Mutations in a minibinder against a COQ10 START domain protein

The starting design was a 94-residue minibinder that met its target with three helices, the third supplying most of the interface. The target was a coenzyme Q-binding protein COQ10 START domain-containing protein from Pseudomonadota.

Target sequence: MPLVSSDLKEYSRTFSVSKPIDEVFKVLNNVEDYQSFIPFCSESKIIEQTETTIKALLELSFLNTSSEFISENKFKKNEFINMEFVKGPFRSFHAKWLFDSISENKTDLTFKMSYSISNPITELMFSKNIDVVSQRIIEAFKSKIEG

Starting binder sequence: NEEDELRERLEMIKEQLKRAIEQLRELLKRASDEDAETVRRLIRKLEAFLEALEEKAESMSSEELADLIVGATVVMAFILQQFDEIVEREEEDD

Here is the predicted structure of the unmutated complex.
Amino acid sequence: MPLVSSDLKEYSRTFSVSKPIDEVFKVLNNVEDYQSFIPFCSESKIIEQTETTIKALLELSFLNTSSEFISENKFKKNEFINMEFVKGPFRSFHAKWLFDSISENKTDLTFKMSYSISNPITELMFSKNIDVVSQRIIEAFKSKIEG
Amino acid sequence: NEEDELRERLEMIKEQLKRAIEQLRELLKRASDEDAETVRRLIRKLEAFLEALEEKAESMSSEELADLIVGATVVMAFILQQFDEIVEREEEDD
């Protein structure tokens, strides 16, 4: 009996914020500020940065347990942010933010995630709760943007 | 109603934690001397995490429970990564 998940899972959510696309993009791409508003993010540091990329160390702390991961982001202003985990708990994990200007003061954000988790225990916990996790992340960004 | 659903999700997380601890105890029986200390440390870490979840949940509001579920789900994936790394290493050493 297989004990390893081999399936790629996908998740997507689109929502609107009442701010110009330039302001929305700045908030999402300001990785150093994540520790001030992203749930359980206790530290966020840029390791390397170019005009189109950010490599960051992120620390999550919860119930006296801390874990670190590295994300590699590729972005284009006001269009997208593509994220890939380099040191994280996934066999593969890619996330994408897409930005769409609806009007001068209204922006649509689409969050897309695709992941594969080899450990069946981890996969079950994540897949069953991805909606709650995603909603809290989305709420954090909306609050920071519209705030 | 909302709280009941969140508490059911938390119970599922605790059940999966217990299963992870059981699997690590089975791995410990077969682990090399090199890996055994790491496996013991992971068991202790998971046991402590499970205990903390149980202690925190008793007095939480629905909003606090949602945060607990988010934190447990995300941080657990990172903790169990070490388990995955040991299993992969044991399978690749032939």
């Amino acid at each position: 009996m297989p004990l390893v998940s081999s399936d790629l899972k996908e998740y997507s959510r689109t929502f609107s914020v009442s701010k110009p696309i330039d302001e929305v993009f700045k908030v999402l791409n300001n990785v150093e500020d994540y520790q001030s508003f992203i749930p359980f993010c206790s530290e966020s540091k840029i390791i390397e940065q170019t005009e189109t990329t950010i490599k960051a160390l992120l620390e999550l702390s919860f119930l006296n347990t801390s874990s670190e991961f590295i994300s590699e982001n590729k972005f284009k202003k006001n269009e997208f942010i593509n994220m890939e985990f380099v040191k994280g708990p996934f066999r593969s994990f890619h996330a994408k933010w897409l930005f769409d200007s609806i009007s001068e003061n209204k922006t649509d954000l689409t969050f897309k995630m695709s992941y594969s988790i080899s450990n069946p225990i981890t996969e079950l916990m994540f897949s069953k709760n991805i909606d709650v996790v995603s909603q809290r992340i989305i709420e954090a960004f909306k609050s920071k943007i519209e705030g | 109603n909302e709280e009941d659903e969140l508490r059911e999700r938390l119970e599922m997380i605790k059940e999966q934690l217990k299963r992870a601890i059981e699997q690590l105890r089975e791995l410990l029986k077969r682990a090399s001397d090199e890996d055994a200390e790491t496996v013991r440390r992971l068991i202790r870490k998971l046991e402590a995490f499970l205990e903390a979840l149980e202690e925190k949940a008793e007095s939480m509001s629905s909003e606090e429970l949602a945060d607990l579920i988010v934190g447990a789900t995300v941080v657990m994936a990172f903790i169990l990564q070490q388990f995955d790394e040991i299993v992969e290493r044991e399978e690749e050493d032939d």

On binder helix 3, Val70, Thr73, Val74 and Phe78 covered a largely hydrophobic surface that included target Phe40, Leu60, Phe69, Pro89, Phe126 and Val133. Helix 1 lay along the target helix running from Ile121 toward Val132, and helix 2 rested on target Phe62 and Leu63. All structures and effects described here are a structural model's predictions, plausible but untested by experiment.

1. R19V, G71M and M76F together reduced predicted binding relative to the starting design. Binder Met71 reached target Leu60, Ser61, Phe62 and Thr65, and Phe76 added target Ile121. However, binder position 19 let go of Ile121, and binder Gln81 lost its hydrogen bond to the target Gly88 backbone. The extra bulk may have unsettled the fit.

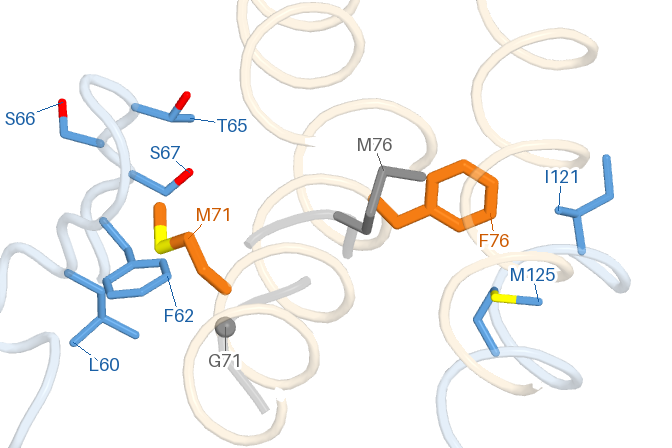
G71M and M76F near target Leu60, Phe62, Thr65, Ile121 and Met125, with old side chains gray, new ones orange and target residues blue. The close-ups each come from a single predicted structure, whose polar contacts are dashed; the text counts only contacts that most of the models share.

2. With R9A and L80G, predicted binding was reduced. Binder Arg9 had hydrogen-bonded to target Asn129 and the Lys128 backbone and formed a salt bridge with Asp131, none of which a methyl side chain can do. Binder Gly80 also gave up leucine's contact with target Ile121.

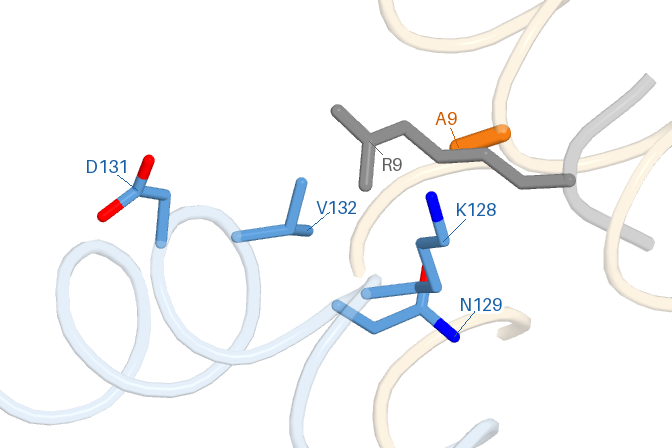
R9A beside target Lys128, Asn129, Asp131 and Val132.

3. The mutant carrying E63L and F83D had reduced predicted binding. The original side chains only grazed the target, at Arg136 and Asn119 respectively. Binder Leu63 made no lasting contact and Asp83 stayed marginal, so the contacts did not explain the result.

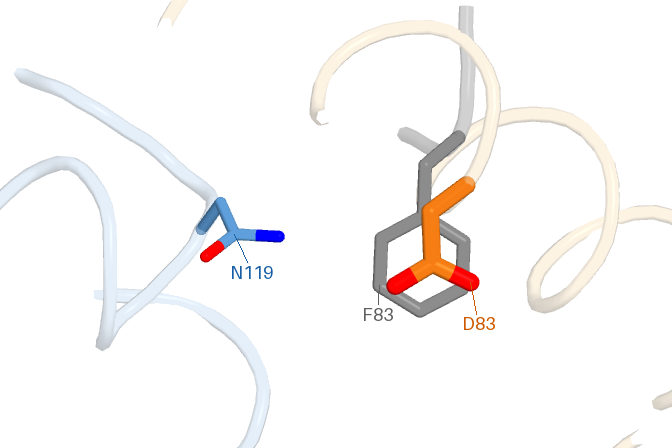
F83D next to target Asn119.

4. R9K, I69W and F78E greatly reduced predicted binding. Binder Lys9 kept the positive charge but not arginine's hydrogen bonds or salt bridge, while Trp69 stayed against target Asn129. Binder Glu78 traded packing with target Leu60, Phe69 and Pro89 for a hydrogen bond to Ser67, probably a poor exchange on so nonpolar a patch.

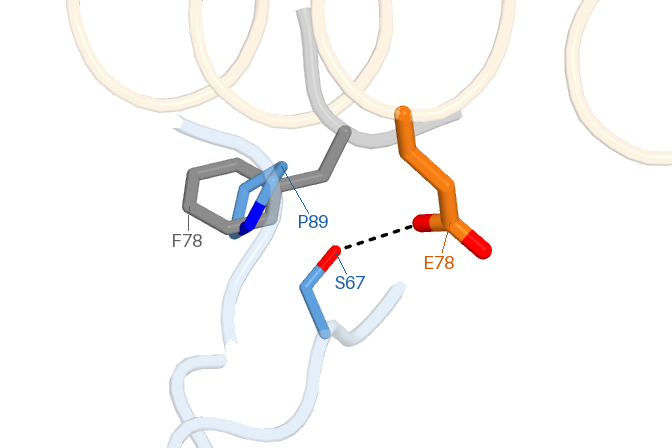
F78E near target Ser67 and Pro89, with the old binder laid onto the new pose.

5. Q16L and E51S left predicted binding essentially unchanged, and the starting design remained the best design so far. Binder Leu16 kept glutamine's contacts with target Leu124 and Met125 and added Ile121, though binder Met12 slipped off Met125. Binder position 51 had no stable partner before or after.

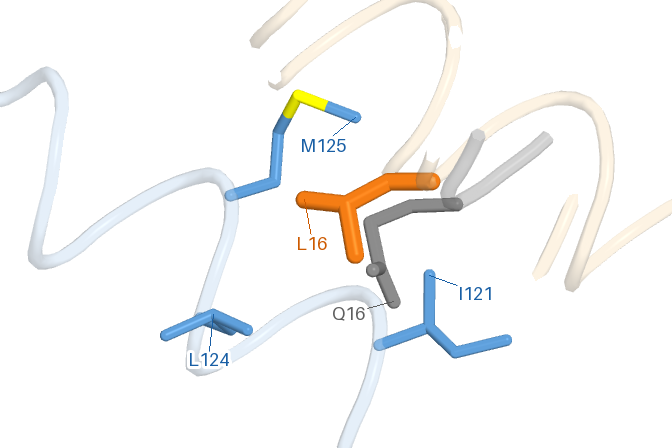
Q16L beside target Ile121, Leu124 and Met125.

6. After V70K, A77T and F78D, predicted binding was greatly reduced. The mutant could not be placed reliably, so its contacts were unknown. Binder Val70 had nestled among target Phe40, Val132, Val133 and Arg136, and putting charges there and in place of binder Phe78 probably spoiled two hydrophobic patches.

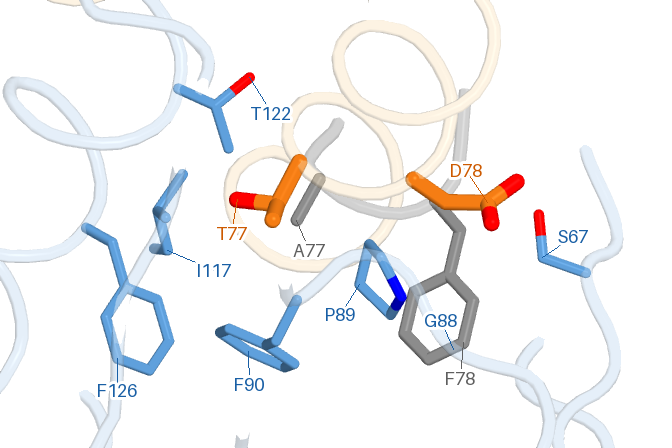
F78D and A77T laid onto the earlier design's pose, near target Ser67, Pro89, Phe90 and Phe126.

7. Pairing A20V with Q81S reduced predicted binding. Binder Val20 made fuller contact with target Ile121. Binder Ser81 still touched target Pro89 but lost the hydrogen bond to the Gly88 backbone, presumably because serine was too short.

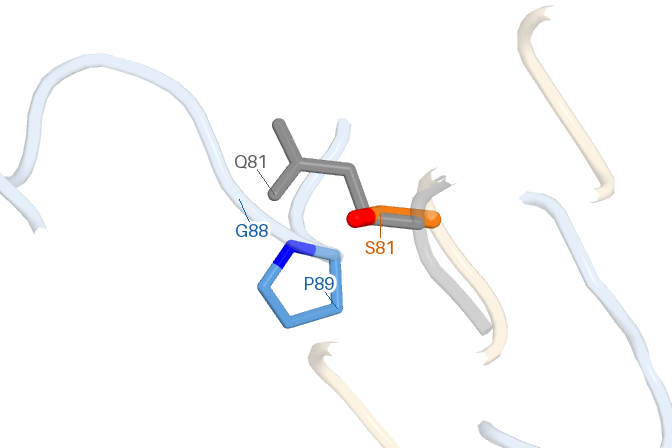
Q81S next to target Gly88 and Pro89.

8. R9N with Q23G brought a large reduction in predicted binding. Binder Asn9 kept a hydrogen bond to target Asn129 but lost Lys128, Asp131 and Val132. Binder Gln23 had only brushed target Ile121, although glycine there may also have destabilized helix 1.

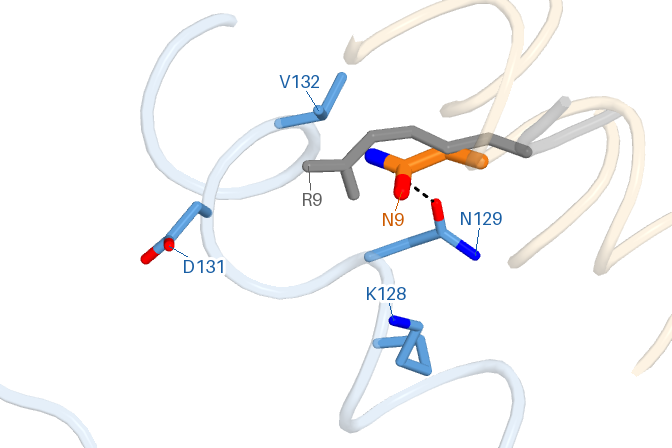
R9N near target Lys128, Asn129, Asp131 and Val132.

9. For R19H, L80A and D84E, predicted binding was sharply reduced. Binder positions 19 and 80 both lost target Ile121, with Ala80 touching target Thr122 instead. Binder Glu84 hydrogen-bonded to target Ser118 as well as Asn119, which apparently did not make up for the lost packing.

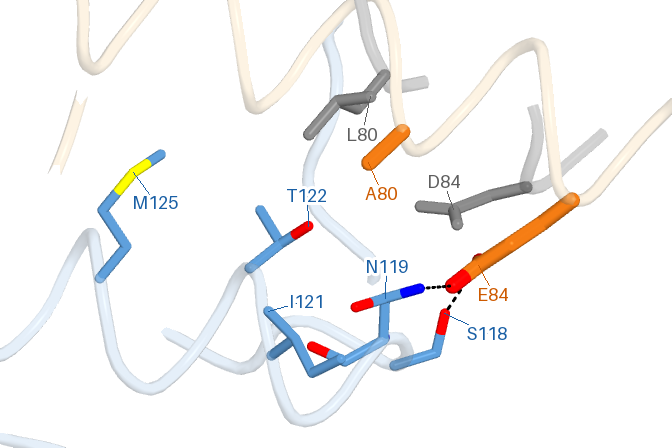
D84E and L80A beside target Ser118, Asn119, Ile121 and Thr122.

10. K56E, V75M and Q81K improved predicted binding, and this mutant became the best design so far. Binder Met75 kept valine's contacts with target Phe62 and Thr65 and extended to Ser66. Binder Lys81 preserved the hydrogen bond to the target Gly88 backbone, while Glu56 largely withdrew from target Leu63. Methionine's flexible reach may have helped, but no mutation was tested alone.

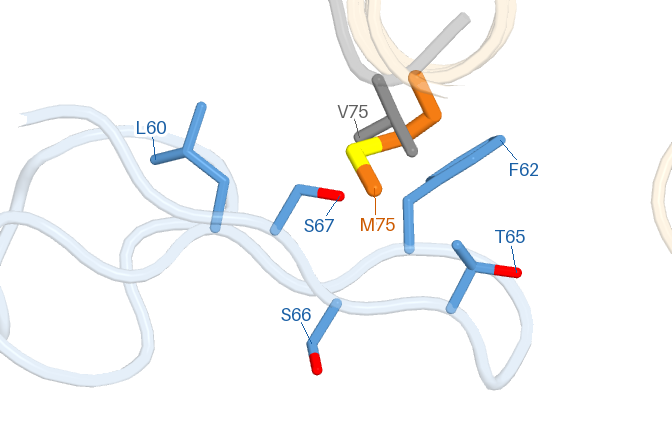
V75M near target Leu60, Phe62, Thr65 and Ser66.

11. Adding F49D and M76Q to that design reduced predicted binding. Binder Phe49 had covered target Phe62, Leu63 and Thr65, whereas aspartate kept only Leu63 and hydrogen-bonded to Asn64. Binder Gln76 still met target Met125. Both polar replacements probably suited their hydrophobic neighbors less well.

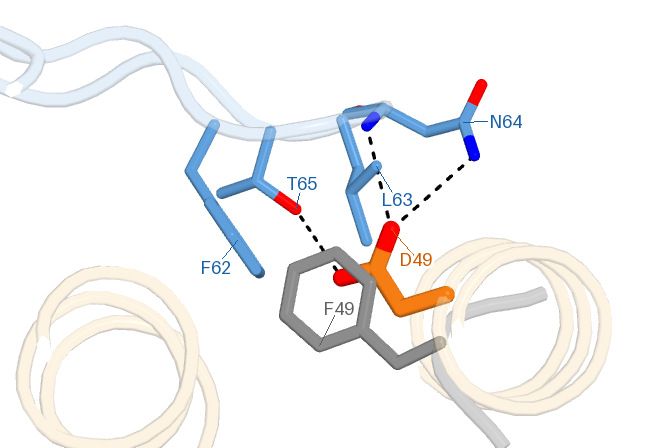
F49D beside target Phe62, Leu63, Asn64 and Thr65.

12. The combination of F78Y, K81H and D84S gave reduced predicted binding. Binder Tyr78 held target Ser67 and Pro89 but lost Glu68, Phe69 and Gly88, suggesting that the hydroxyl fitted poorly. Binder His81 lacked the hydrogen bond to target Gly88, and Ser84 still bonded to target Asn119 but no longer packed against it.

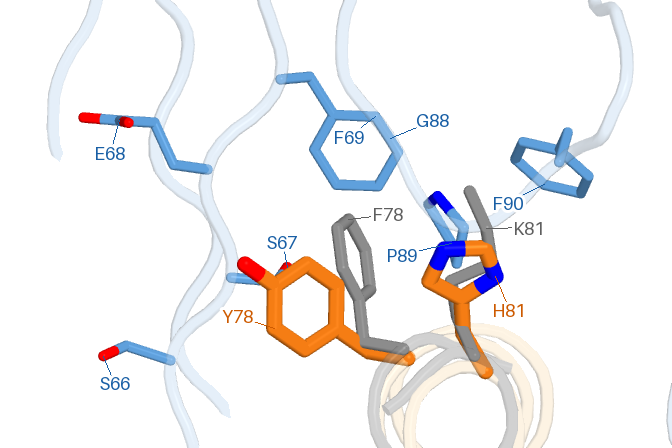
F78Y and K81H near target Ser67, Glu68, Phe69, Gly88 and Pro89.

13. Predicted binding was greatly reduced by A52K and I69R. Binder Lys52 touched target Leu63, as alanine had. Binder Arg69 hydrogen-bonded to target Asn129 and the Lys128 backbone, while binder Arg9 lost those same bonds. The two arginines seemed to compete for one site.

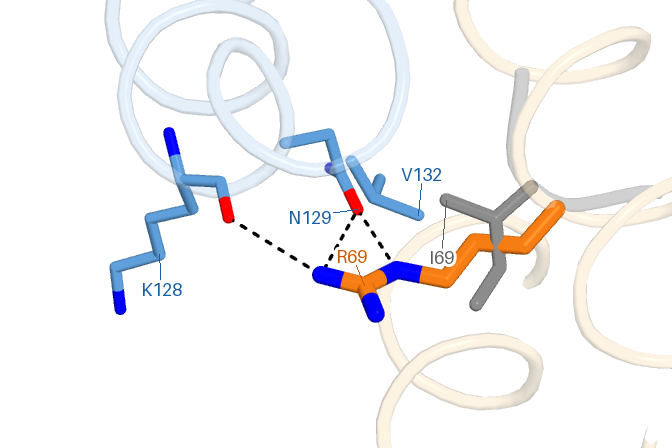
I69R beside target Lys128, Asn129 and Val132.

14. R9Q, I69Y and E88M strongly reduced predicted binding. Binder Gln9 retained none of arginine's hold on target Lys128, Asn129, Asp131 and Val132. A new hydrogen bond from binder Tyr69 to target Asn129 appeared to be no substitute. Binder position 88 stayed out of regular contact.

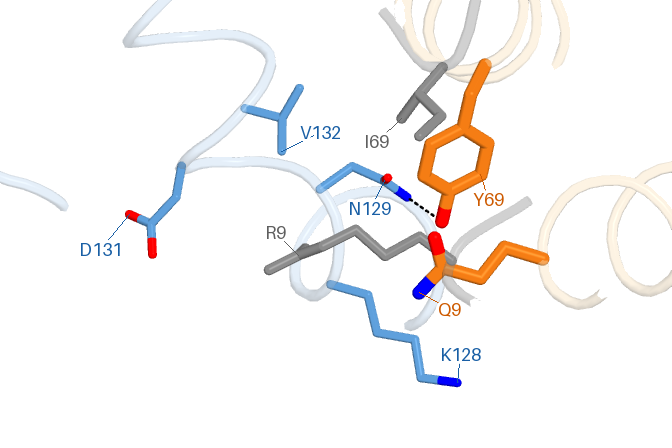
R9Q and I69Y near target Lys128, Asn129, Asp131 and Val132.

15. With M12Q, M76R and F83N, predicted binding was much reduced. Both binder methionines had rested on target Met125. Binder Gln12 left it and hydrogen-bonded to target Lys128, while Arg76 stayed and bonded to target Thr122, probably at the cost of partly burying a charge. Binder Asn83 had no steady partner.

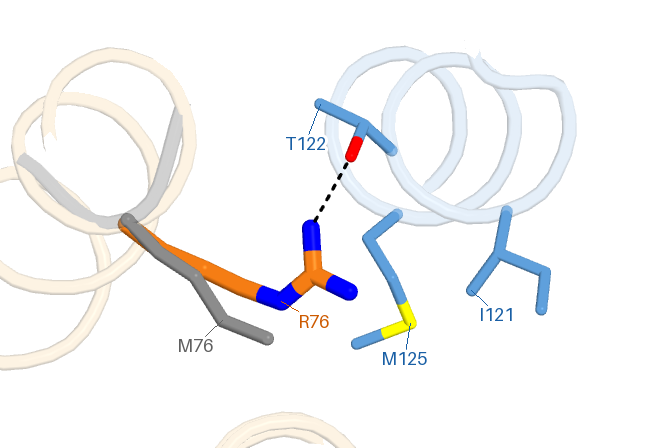
M76R next to target Ile121, Thr122 and Met125.

16. With A77L and L80G, predicted binding was improved, and both were carried forward. Binder Leu77 reached beyond target Pro89 to Phe90. Binder Gly80 lost target Ile121, but binder Ala20 and Gln23 closed in on it. L80G had also appeared in mutant 2, where predicted binding fell, so leucine filling hydrophobic space was the likelier contributor, though neither mutation was isolated.

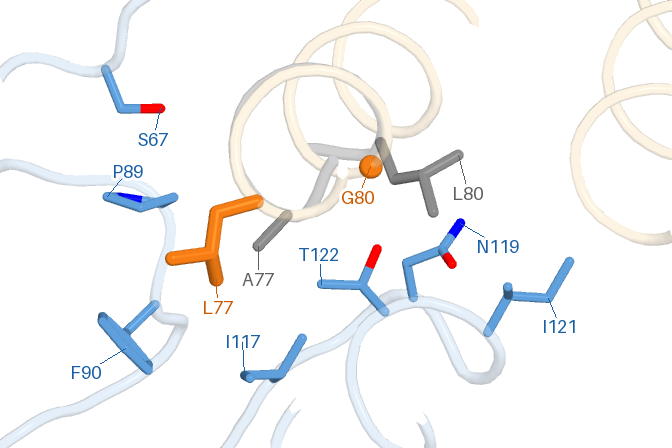
A77L and L80G near target Pro89, Phe90, Ile117, Asn119 and Ile121.

17. A72I and T73V improved predicted binding and were kept in the best design so far. Binder Ile72 lay against target Phe62, which alanine had hardly reached. Binder Val73 kept target Phe126 and exchanged Val133 for Met125 and Asn129. Valine resembles threonine in shape but has a methyl in place of the hydroxyl, which plausibly suited this mostly nonpolar site.

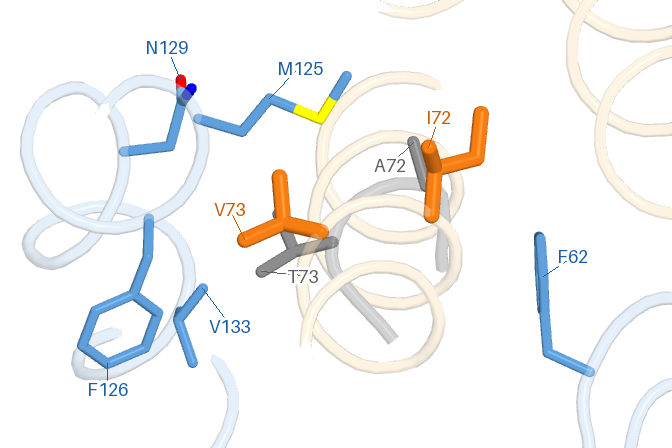
T73V and A72I beside target Phe62, Met125, Phe126, Asn129 and Val133.

18. A20I and V74I led to reduced predicted binding. Binder Ile20 stayed on target Ile121, and Ile74 gained packing with target Phe40 and Leu60. Elsewhere, binder Met12, Gln16 and Leu68 lost target Lys128, Leu124 and Phe62 respectively, so the larger side chains may have shifted the helices.

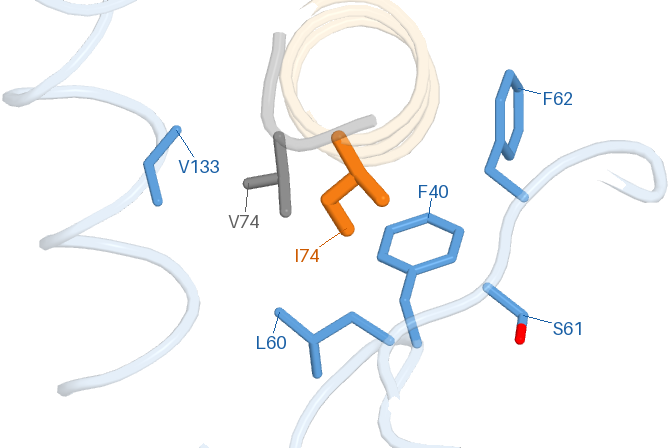
V74I near target Phe40, Leu60, Phe62 and Val133.

The best design overall was mutant 17, which carried K56E, A72I, T73V, V75M, A77L, L80G and Q81K. Its predicted binding was greatly improved over the start, and its interface was modelled with confidence.

Final binder sequence: NEEDELRERLEMIKEQLKRAIEQLRELLKRASDEDAETVRRLIRKLEAFLEALEEEAESMSSEELADLIVGIVVMMLFIGKQFDEIVEREEEDD

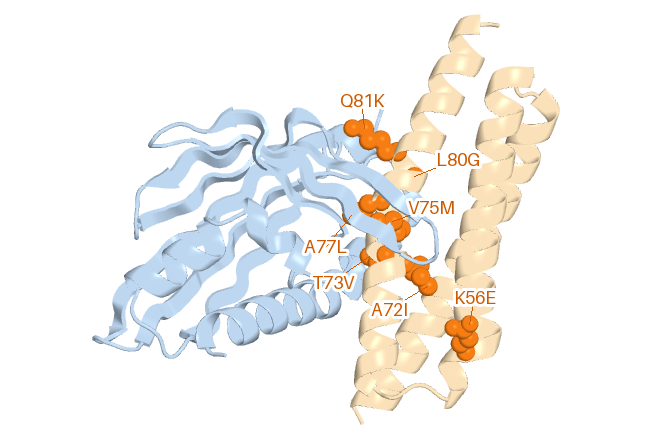
The final complex, with the target pale blue, the binder pale orange and side chains that differ from the start as orange spheres.

The predictions favored a hydrophobic face on binder helix 3: Val70 against target Phe40 and Val133, Ile72 and Met75 against target Phe62, Val73 and Met76 against target Met125, Leu77 against target Phe90, and Phe78 against target Phe69 and Pro89. Binder Phe49 extended this face over target Phe62 and Leu63.

Around it, they favored polar side chains able to reach specific partners: binder Arg9 for target Asn129 and the Lys128 backbone, and lysine or glutamine at binder position 81 for the target Gly88 backbone. Binder Asp67 and Asp84 remained paired with target Arg136 and Asn119 respectively.

They disfavored replacing binder Arg9, putting polar or charged residues at binder positions 49, 70, 76 and 78, and enlarging positions 20, 69, 71 and 74. These preferences were inferred from combined mutations, but new hydrogen bonds repeatedly failed to rescue predicted binding when hydrophobic packing or the arginine's bonds were lost.